Interviewer: How does an antibody grip a largely helical surface where greasy side chains, which favor burial, lie among charged ones, which need water or a polar partner? That is the problem posed by the C-terminal domain-containing TetR family transcriptional regulator from an unclassified Caballeronia.

The target is: MSVKPAEGTRSRDPEARKRKLIDAAIVSIGEIGYNDVTVDTISETAGISRGLIGHYFKGKDQLLLEAVKTVAAEIGASTRKAVSAAGEDAVARLYATARASFGKPAFTEAHACVWAALAGNAGWSPELTQLYHELWTGYREALARLFERAAQTRGIELDARLAALTFTHLIEGLWVGWVADSTEISRQRAESACLTYLDAIFKQP

The starting antibody Fv is: VH: QVQLQQSGAELSKPGASVKMSCKASGYIFTKYFMHWIKQRPGQGLEWIGYINAYNGNAEYNQNFKDKATLTADKSSSTAYMELSSLTSEDSAVYYCARGMNAFDYWGQGTTLTVSS VL: DIQLTQSPSSLAVSAGDNVTMSCKSSQSLVFNWFEMNKLAWYQQKPGQSPKLLIYWAWTRASGVPDRFTGSGSGTDFTLTISRVQVEDLAIYYCHQSESGYTFGGGTKLEIK

Computed backbone of the complex, before any changes:
């Protein structure tokens, strides 16, 4: 039994329709993997016509770009909320970042698959390369400022830019690893790895 | 060392077409967009479009989608722009620029003069 | 369509002065959860190609002196040049890449 599209989809808001396509792409990537996703497989998997998909997107790389942006926005909103709730202490904000990076609802299997697809395909096309660079360079710069303040607050000597590089790509590596090896890399183990890294820096000997 | 070398000045008549080039070196050509920017004498900068050399897809400013055609040749690391149906309004300097976070490297510009 | 409005259109200062110039966007240029902005600044000296000075509103491009500072967020952005030098005579353009690619009209800096 087919479900009728929402009234707004039929008569209406092109941005709402575009978002539904993006959400379907995220689901499809999570169900069948990025390499197997095509416009046709998204159409079949999500029940969305091929014509509608082609109207909004010029191929698989553009769909991945929009899926990554959507996932990043959702993770970003969740992370910003958690960091704000941690107060003004830079050390507490770093721990909140670690926890938010593996916490529900933003850290789903489909989201992790989208990140893995970006990481595996960046460096091959300018669209994906630019997006990867935007996401992680900005993230590293923000974290470097947090690490610098945290080190000053605790009176420790720290290469804040190196710490930010390490922390950022530890998180990324754990997301990719979870997709590739979920029997050995659970949410809890991934979070613990990041918290252990912060403990090594900020907990007293 | 990143370099973008553009083709030489062009003199054309109204109604003709012209094709100019931008040869890239010092980086992997397919990893970056190549953008094209127009600057009329004494005026500001106007984005024309970009070419994705990896897949051959181009995107255009709406004002230029019937004027410009962007292509790239991976084997020579060269981007091309063809301007058609030339008018005096097309007389300008045209720049190519590599895109990443912004336009971080620019060609020297190609001057196009369209005169009757 | 995102429009960028630069002000002033021109200014003249003495070498050694500090200057500021404004770029206002019709829409927010914020693009990530750390509230970074897709706004860039370019310098174009007479007879030359534009040169990237600042990207993401406040990150200096490689080789750009630290007397060039970008600031602002959302819709309001500022380029500040401290201790202006004679070679800073140029037109300065802001540029957005959040939706399409749009340049501001430019601010011409003259040195008395």
């Amino acid at each position: 039994m087919s479900v009728k599209p929402a009234e707004g989809t039929r008569s209406r808001d092109p941005e709402a329709r575009k978002r539904k396509l993006i959400d379907a792409a995220i689901v499809s990537i999570g169900e069948i993997g990025y390499n197997d996703v095509t416009v046709d497989t998204i159409s079949e998997t999500a029940g969305i016509s091929r014509g509608l998909i082609g109207h909004y997107f010029k191929g698989k790389d553009q769909l991945l770009l929009e899926a990554v942006k959507t996932v990043a926005a959702e993770i970003g909103a969740s992370t910003r909320k958690a960091v704000s709730a941690a107060g003004e202490d830079a050390v507490a904000r770093l721990y909140a970042t670690a926890r938010a990076s593996f916490g529900k609802p933003a850290f789903t299997e489909a989201h992790a698959c989208v990140w893995a697809a970006l990481a595996g395909n960046a460096g091959w096309s300018p669209e994906l390369t630019q997006l990867y660079h935007e996401l992680w360079t900005g993230y590293r710069e923000a974290l470097a400022r947090l690490f610098e303040r945290a080190a000053q607050t605790r009176g420790i000597e720290l290469d804040a830019r190196l710490a930010a590089l390490t922390f950022t790509h530890l998180i990324e590596g754990l997301w990719v690893g979870w997709v590739a090896d979920s029997t050995e890399i659970s949410r809890q183990r991934a979070e613990s790895a990041c918290l252990t890294y912060l403990d090594a820096i900020f907990k007293q000997p | 060392q990143v370099q973008l070398q553009q083709s030489g000045a062009e003199l054309s008549k109204p109604g003709a077409s012209v094709k100019m080039s931008c040869k890239a070196s010092g980086y992997i050509f397919t990893k970056y967009f190549m953008h094209w920017i127009k600057q009329r004498p004494g005026q500001g900068l106007e984005w024309i479009g970009y070419i994705n050399a990896y897949n051959g897809n181009a995107e255009y400013n709406q004002n230029f989608k019937d004027k410009a055609t962007l292509t790239a040749d991976k084997s020579s690391s060269t981007a091309y722009m063809e301007l058609s149906s030339l008018t005096s309004e097309d007389s300008a300097v045209y720049y190519c620029a590599r895109g990443m976070n912004a336009f971080d490297y620019w060609g020297q510009g190609t001057t196009l003069t369209v005169s009757s | 369509d995102i429009q960028l409005t630069q002000s002033p259109s021109s200014l003249a200062v003495s070498a050694g002065d500090n200057v500021t110039m404004s770029c206002k966007s019709s829409q927010s240029l914020v693009f990530n959860w750390f509230e970074m902005n897709k706004l860039a600044w370019y310098q174009q000296k007479p007879g030359q190609s534009p040169k990237l000075l600042i990207y993401w509103a406040w990150t200096r491009a490689s080789g750009v002196p630290d007397r060039f500072t970008g600031s602002g967020s959302g819709t309001d952005f500022t380029l500040t040049i401290s201790r202006v030098q004679v070679e800073d005579l140029a037109i300065y353009y802001c540029h957005q890449s959040e939706s399409g690619y749009t340049f501001g009209g430019g601010t011409k800096l003259e040195i008395k």

Designer: Every structure and binding effect here is a prediction from modelled interfaces, not a measurement. Numbering runs sequentially along each chain. H: marks the heavy chain, L: the light chain, and target residues have no prefix. Initially, the heavy chain meets the G123 to S125 loop and the helix after it, while the light chain reaches across helices bearing I75, E134 and R145.

Interviewer: Does a mutant with L:N32L, L:W33F and L:T59S reduce affinity?

Designer: Yes, predicted affinity decreases. In CDR-L1, L:W33 originally lies against I75, G76 and Y139, with a backbone hydrogen bond to R80. L:N32 only grazes the target, as does L:T59 in CDR-L2. The mutant has no reliable pose, so shrinking the tryptophan is only a suspect.

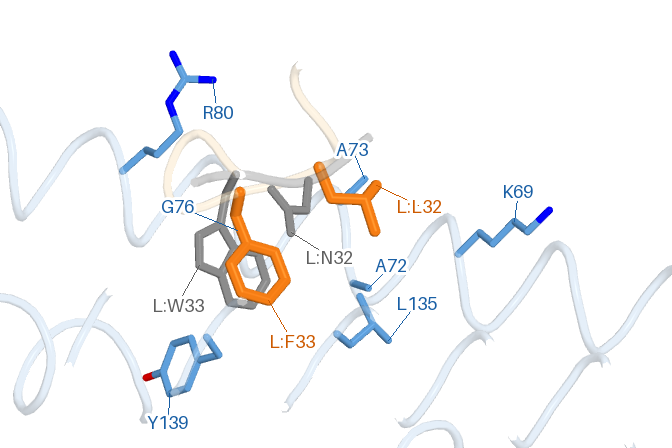
L:W33F and L:N32L near G76, R80 and Y139, with old side chains gray, new ones orange and target residues blue. Only one of the repeated predictions is pictured each time, with dashes for its possible hydrogen bonds; a bond that most other predictions lack is treated as absent in the text.

Interviewer: Is the mutant with H:K31R, L:N32L and L:W33F a weaker or stronger partner?

Designer: Weaker, the prediction says. H:K31 in CDR-H1 starts against G123, but where the arginine goes is uncertain because this complex is also poorly defined. Both mutants share the CDR-L1 edits, which casts suspicion on that pair without separating them.

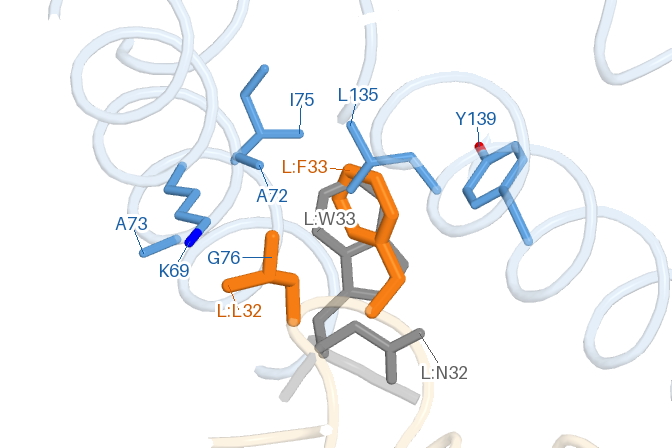
L:W33F and L:N32L beside A72, I75 and L135.

Interviewer: Do L:F31Y, L:N32L and L:E98L help or hurt?

Designer: They help greatly in the model, and this becomes the best design so far. L:Y31 keeps the ring contact with E134 and adds a hydrogen bond, as a hydroxyl can with a carboxylate. L:L32 settles against A72, E134 and L135, its backbone bonding to R80. L:W33 gains a bond to the E134 backbone, though H:E59 loses its salt bridge to K58. L:98 in CDR-L3 makes no lasting contact either way. The CDR-L1 edits plausibly drive the gain, but neither is isolated.

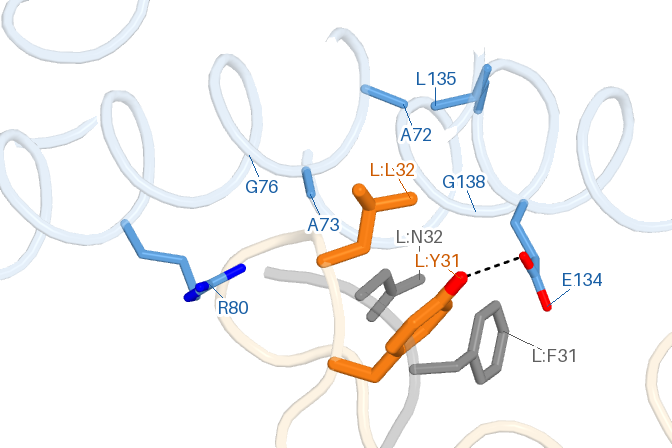
L:N32L and L:F31Y with A72, R80, E134 and L135.

Interviewer: Should the combination of H:Y54Q, L:W33F and L:W58L be avoided?

Designer: Yes, predicted binding drops sharply. In CDR-H2, H:Y54 covers W124, S125 and P126, whereas glutamine reaches only P126. Phenylalanine at L:33 touches W115 but gives up L135, G138 and the bond to the E134 backbone; it is smaller than tryptophan and lacks the ring NH. L:58 in CDR-L2 still rests on R145 as leucine.

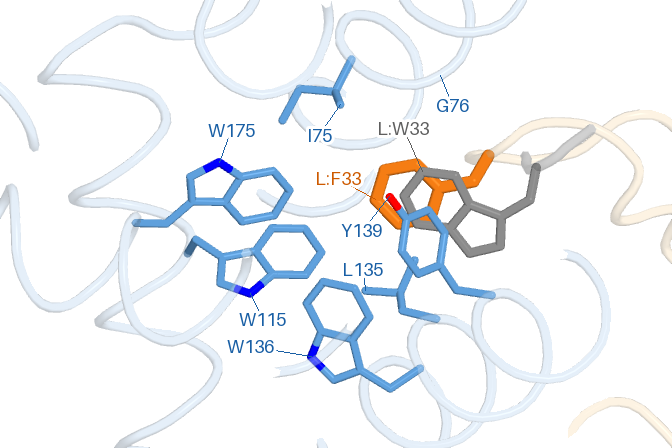
L:W33F among I75, G76, W115 and Y139.

Interviewer: What consequence do L:W33F, L:W58L and L:T59S have?

Designer: Modelled binding becomes much weaker. L:F33 holds only G76 and Y139, and nearby L:Y31 loses E134. L:L58 keeps R145, while L:59 trades contact with E141 for a hydrogen bond to R145. The damage appears centred on CDR-L1, even with H:Y54 intact.

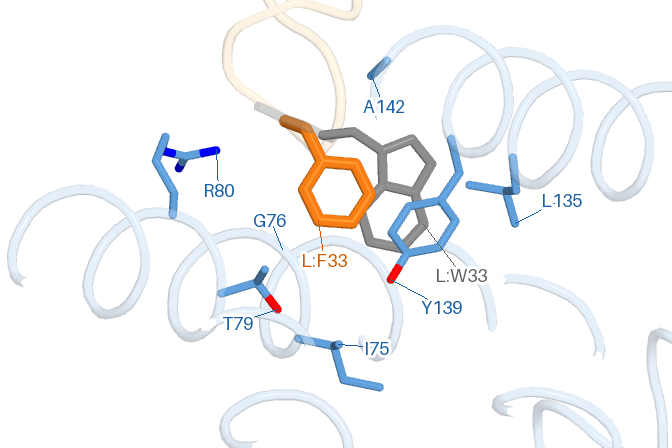
L:W33F near G76, L135 and Y139.

Interviewer: With H:Y32H, L:F34L and L:T59S, does the binder become less sticky?

Designer: Yes, far less sticky by prediction. In the best design so far, L:F34 of CDR-L1 sits in a mostly hydrophobic patch of T79, V83, A142, L143 and L146. Leucine reaches just R80 and V83, suggesting it cannot fill that space. In CDR-H1, H:32 loses T129 as histidine. L:S59 bonds to E141, but L:Y31 lets go of that helix at E134.

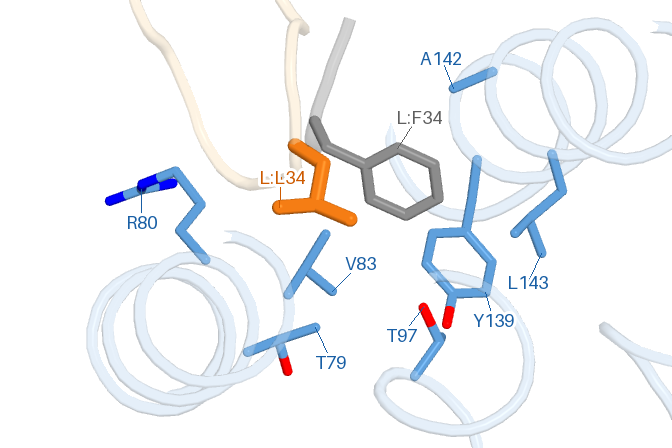
L:F34L with R80, V83, A142 and L143.

Interviewer: Do H:F33Y, L:L32I and L:F34T reduce affinity?

Designer: Yes, computed affinity falls steeply, and the pose shifts. H:Y33 in CDR-H1 keeps P126 and E127 and adds a hydrogen bond to E127. However, L:I32 loses the leucine's contacts, and L:T34 leaves the hydrophobic patch for E134 and L135. Both new light-chain residues branch close to the backbone, which may suit this loop poorly.

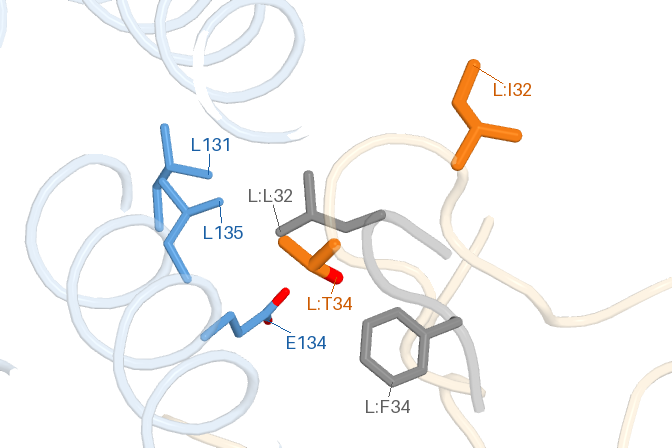
L:F34T and L:L32I near L131, E134 and L135, with the old binder laid onto the new pose.

Interviewer: Is the mutant with H:N52Q, H:N57D and H:M100N a weaker or stronger partner?

Designer: Much weaker, according to the model. In CDR-H2, H:N52 normally touches P126 and bonds to E127, while H:N57 merely brushes K58. H:M100 in CDR-H3 leans on H133. A longer amide could spoil the E127 bond, and asparagine offers less nonpolar surface than methionine, but no dependable pose emerges to check either idea.

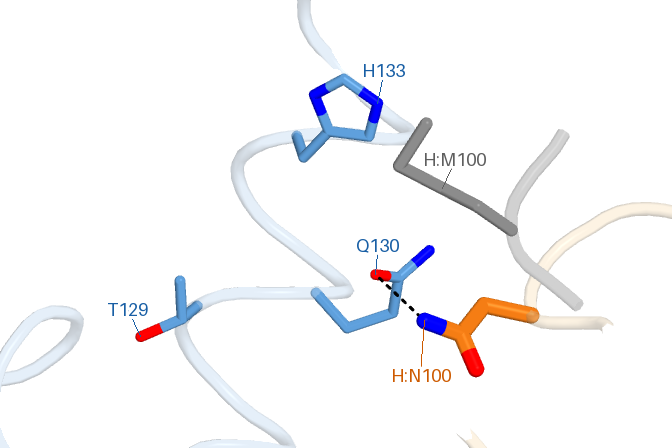
H:M100N beside T129, Q130 and H133.

Interviewer: Do H:K31R, L:W58L and L:T59S help or hurt?

Designer: They help, by prediction, and are carried forward as the best design so far. H:31 keeps its backbone bond to T129, but arginine moves from W124 to G123 and hydrogen bonds to the backbone there. L:L58 retains R145. L:S59 bonds to E141, as framework residue L:Y55 now does too, although L:W33 loses its bond to the E134 backbone. The same CDR-L2 pair fared badly alongside L:W33F, which further implicates that edit.

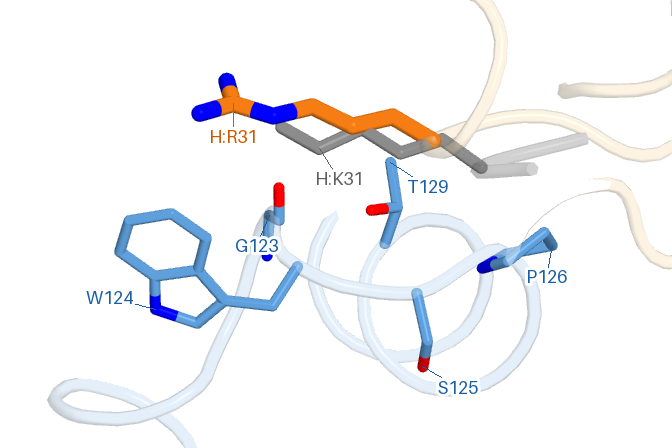
H:K31R with G123, W124 and T129.

Interviewer: Should H:N101S, L:W33F and L:E35D together be avoided?

Designer: Yes, expected binding drops a long way. H:N101 in CDR-H3 bonds to H133, which serine hardly reaches. L:F33 loses T79, G138 and the tryptophan's current bond to the L135 backbone. In CDR-L1, L:E35 forms salt bridges with R145 and R149, but aspartate keeps only R145. Each replacement is smaller, so lost reach is a plausible common cause.

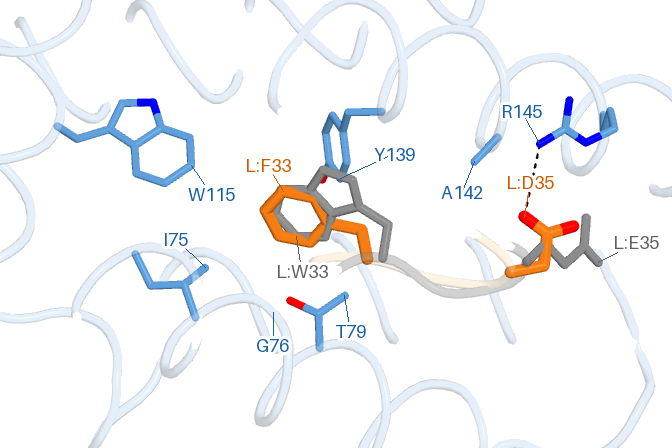
L:W33F and L:E35D near I75, Y139 and R145.

Interviewer: What consequence do H:R31Q, H:Y54K and L:Y55I have?

Designer: Little; predicted binding is about unchanged, and the best design so far stays. H:Q31 reproduces the arginine's contacts with G123 and T129, so charge seems dispensable there. H:K54 loses P126 but keeps S125 and bonds to the W124 backbone. L:I55 gives up E141, perhaps offset by new bonds from L:W33 to the E134 backbone and L:S59 to R145.

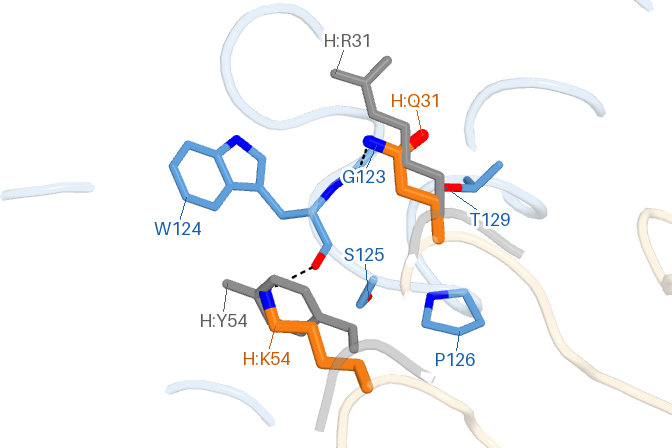
H:R31Q and H:Y54K along G123, W124, S125 and T129.

Interviewer: With H:Y32L, H:Y54W and L:F34L, does the binder become less sticky?

Designer: Yes, markedly so in the model. Leucine at L:34 again misses most of what phenylalanine covers, this time only skimming E134 and L135. H:W54 touches just P126 despite its larger ring. H:32 hardly meets the target before or after, though its neighbour H:R31 loses the bond to T129.

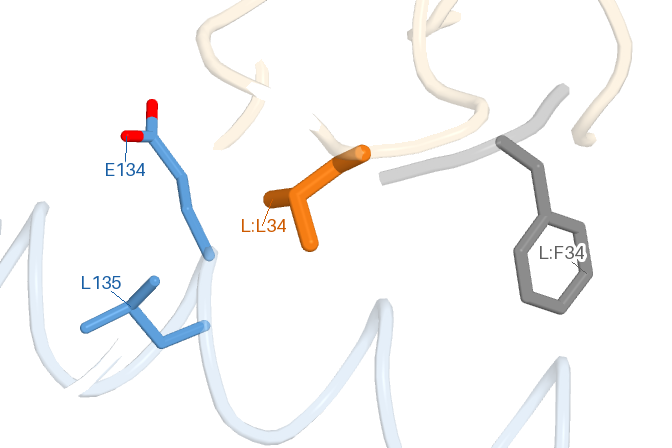
L:F34L near E134 and L135, with the old binder laid onto the new pose.

Interviewer: Do H:F33I, H:Y54A and L:S59W reduce affinity?

Designer: Yes, predicted affinity decreases. H:I33 preserves contact with P126 and E127, but H:A54 seems too short for W124 and S125. L:W59 still bonds to E141 and spreads onto A142 and R145. Meanwhile L:Y55 loses its E141 bond and L:E35 its backbone bond to R145, so the added bulk may disturb its neighbours.

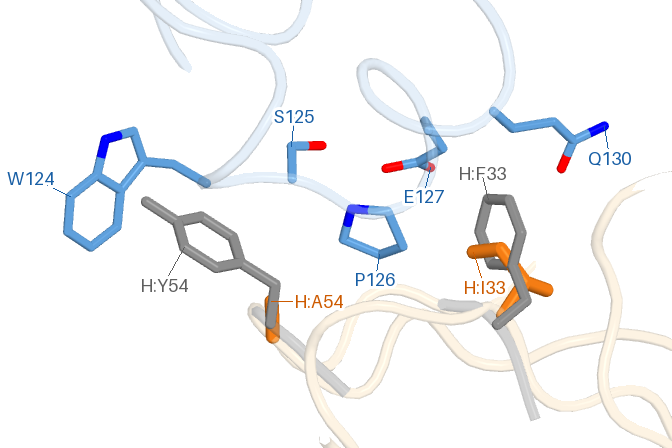
H:F33I and H:Y54A with W124, S125, P126 and E127.

Interviewer: Is the mutant with H:Y32I, H:N101S and L:L58I a weaker or stronger partner?

Designer: Far weaker, the model suggests, with no trustworthy placement. The edits alter a marginal contact with P126, the hydrogen bond to H133 and the contact with R145, respectively. H:N101S again accompanies a large loss, but its share is unknown.

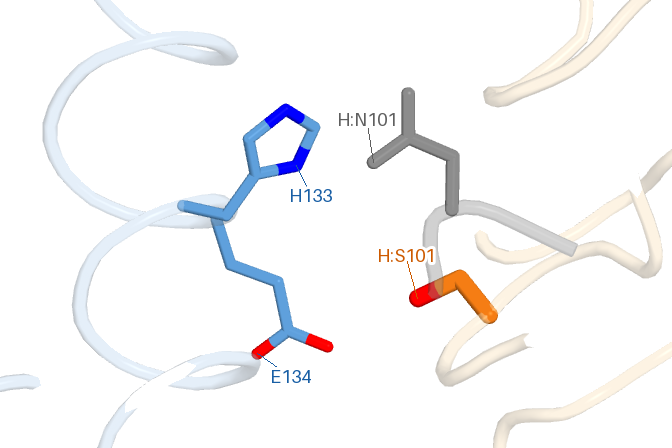
H:N101S near H133 and E134, with the mutant laid onto the earlier design's pose.

Interviewer: Do H:F33Y, L:Y55D and L:L58Y help or hurt?

Designer: They hurt badly, by prediction. H:Y33 adds Q130 to P126 and E127, and L:Y58 stays on R145. L:D55 loses E141, possibly because like charges repel; isoleucine also lost that contact, in a mutant that held steady. The bonds from H:N101 to H133 and H:R31 to T129 disappear as well.

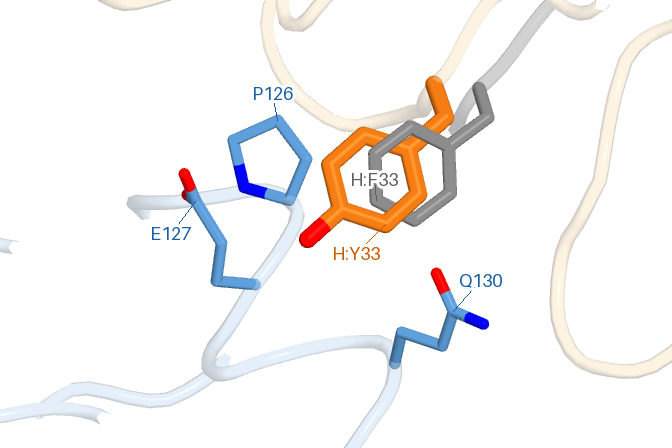
H:F33Y beside P126, E127 and Q130.

Interviewer: Should H:T30Y, H:N52H and L:F34I together be avoided?

Designer: Yes, computed binding drops heavily. In CDR-H1, H:T30 skirts W124 to P126, and tyrosine finds no stable contact. H:H52 keeps P126 but loses the E127 bond. L:I34 abandons the hydrophobic patch and touches only R80, again suggesting that hydrophobicity cannot replace the ring's size and shape.

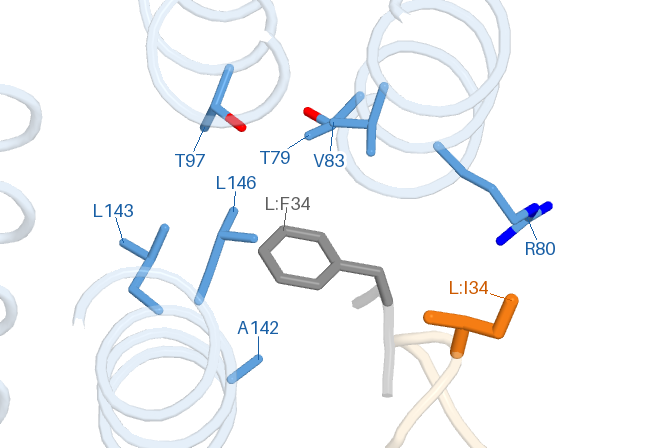
L:F34I with T79, R80, V83 and L146.

Interviewer: What consequence do H:Y32K, H:F33S and L:L32G have?

Designer: Predicted binding becomes much weaker. L:G32 keeps the backbone bond to R80 but has no side chain to cover A72, E134 and L135, and L:W33 shifts toward W136 and W175. H:S33 scarcely reaches P126 and E127, so both edits remove packing. H:K32 stays as marginal as the tyrosine.

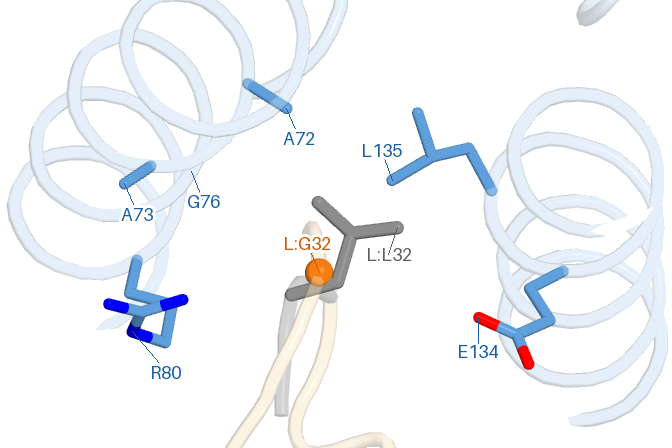
L:L32G near A72, R80, E134 and L135.

Interviewer: Which design comes out best overall?

Designer: The one carrying H:K31R, L:F31Y, L:N32L, L:W58L, L:T59S and L:E98L. Its modelled interface is confident, and it is predicted to bind far better than the start.

Its sequence is: VH: QVQLQQSGAELSKPGASVKMSCKASGYIFTRYFMHWIKQRPGQGLEWIGYINAYNGNAEYNQNFKDKATLTADKSSSTAYMELSSLTSEDSAVYYCARGMNAFDYWGQGTTLTVSS VL: DIQLTQSPSSLAVSAGDNVTMSCKSSQSLVYLWFEMNKLAWYQQKPGQSPKLLIYWALSRASGVPDRFTGSGSGTDFTLTISRVQVEDLAIYYCHQSLSGYTFGGGTKLEIK

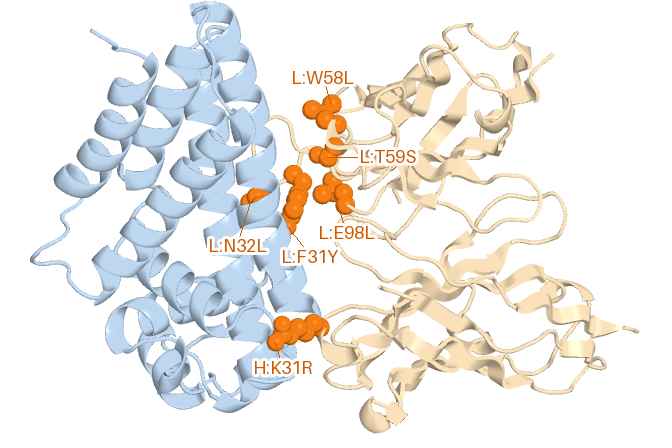
The whole final complex, with the target pale blue, the binder pale orange and side chains that differ from the start as orange spheres.

Interviewer: What does this target want from a binder?

Designer: The predictions favor a CDR-L1 with large hydrophobic side chains set against the helices: leucine at L:32 by A72 and L135, tryptophan at L:33 between I75 and Y139, and phenylalanine at L:34 by V83 and L146. Around them, they favor polar partners for the charges: L:Y31 and L:K38 for E134, L:E35 for R145 and R149, and L:S59 for E141. L:W56 lies along the helix from H133 to E141, and leucine suffices at L:58.

On the heavy chain, they favor H:F33 against P126, asparagines at H:52 and H:101 for E127 and H133, and H:M100 against H133. There is more latitude by the target's loop, where arginine or glutamine serves at H:31 and tyrosine or lysine at H:54.

They argue against shrinking L:32, L:33 or L:34, shortening the polar partners, or placing an acid near E141. Every mutant replacing H:Y32 also fares poorly, which its sparse contacts do not explain. Since the edits always come in groups, each single-position preference remains an inference.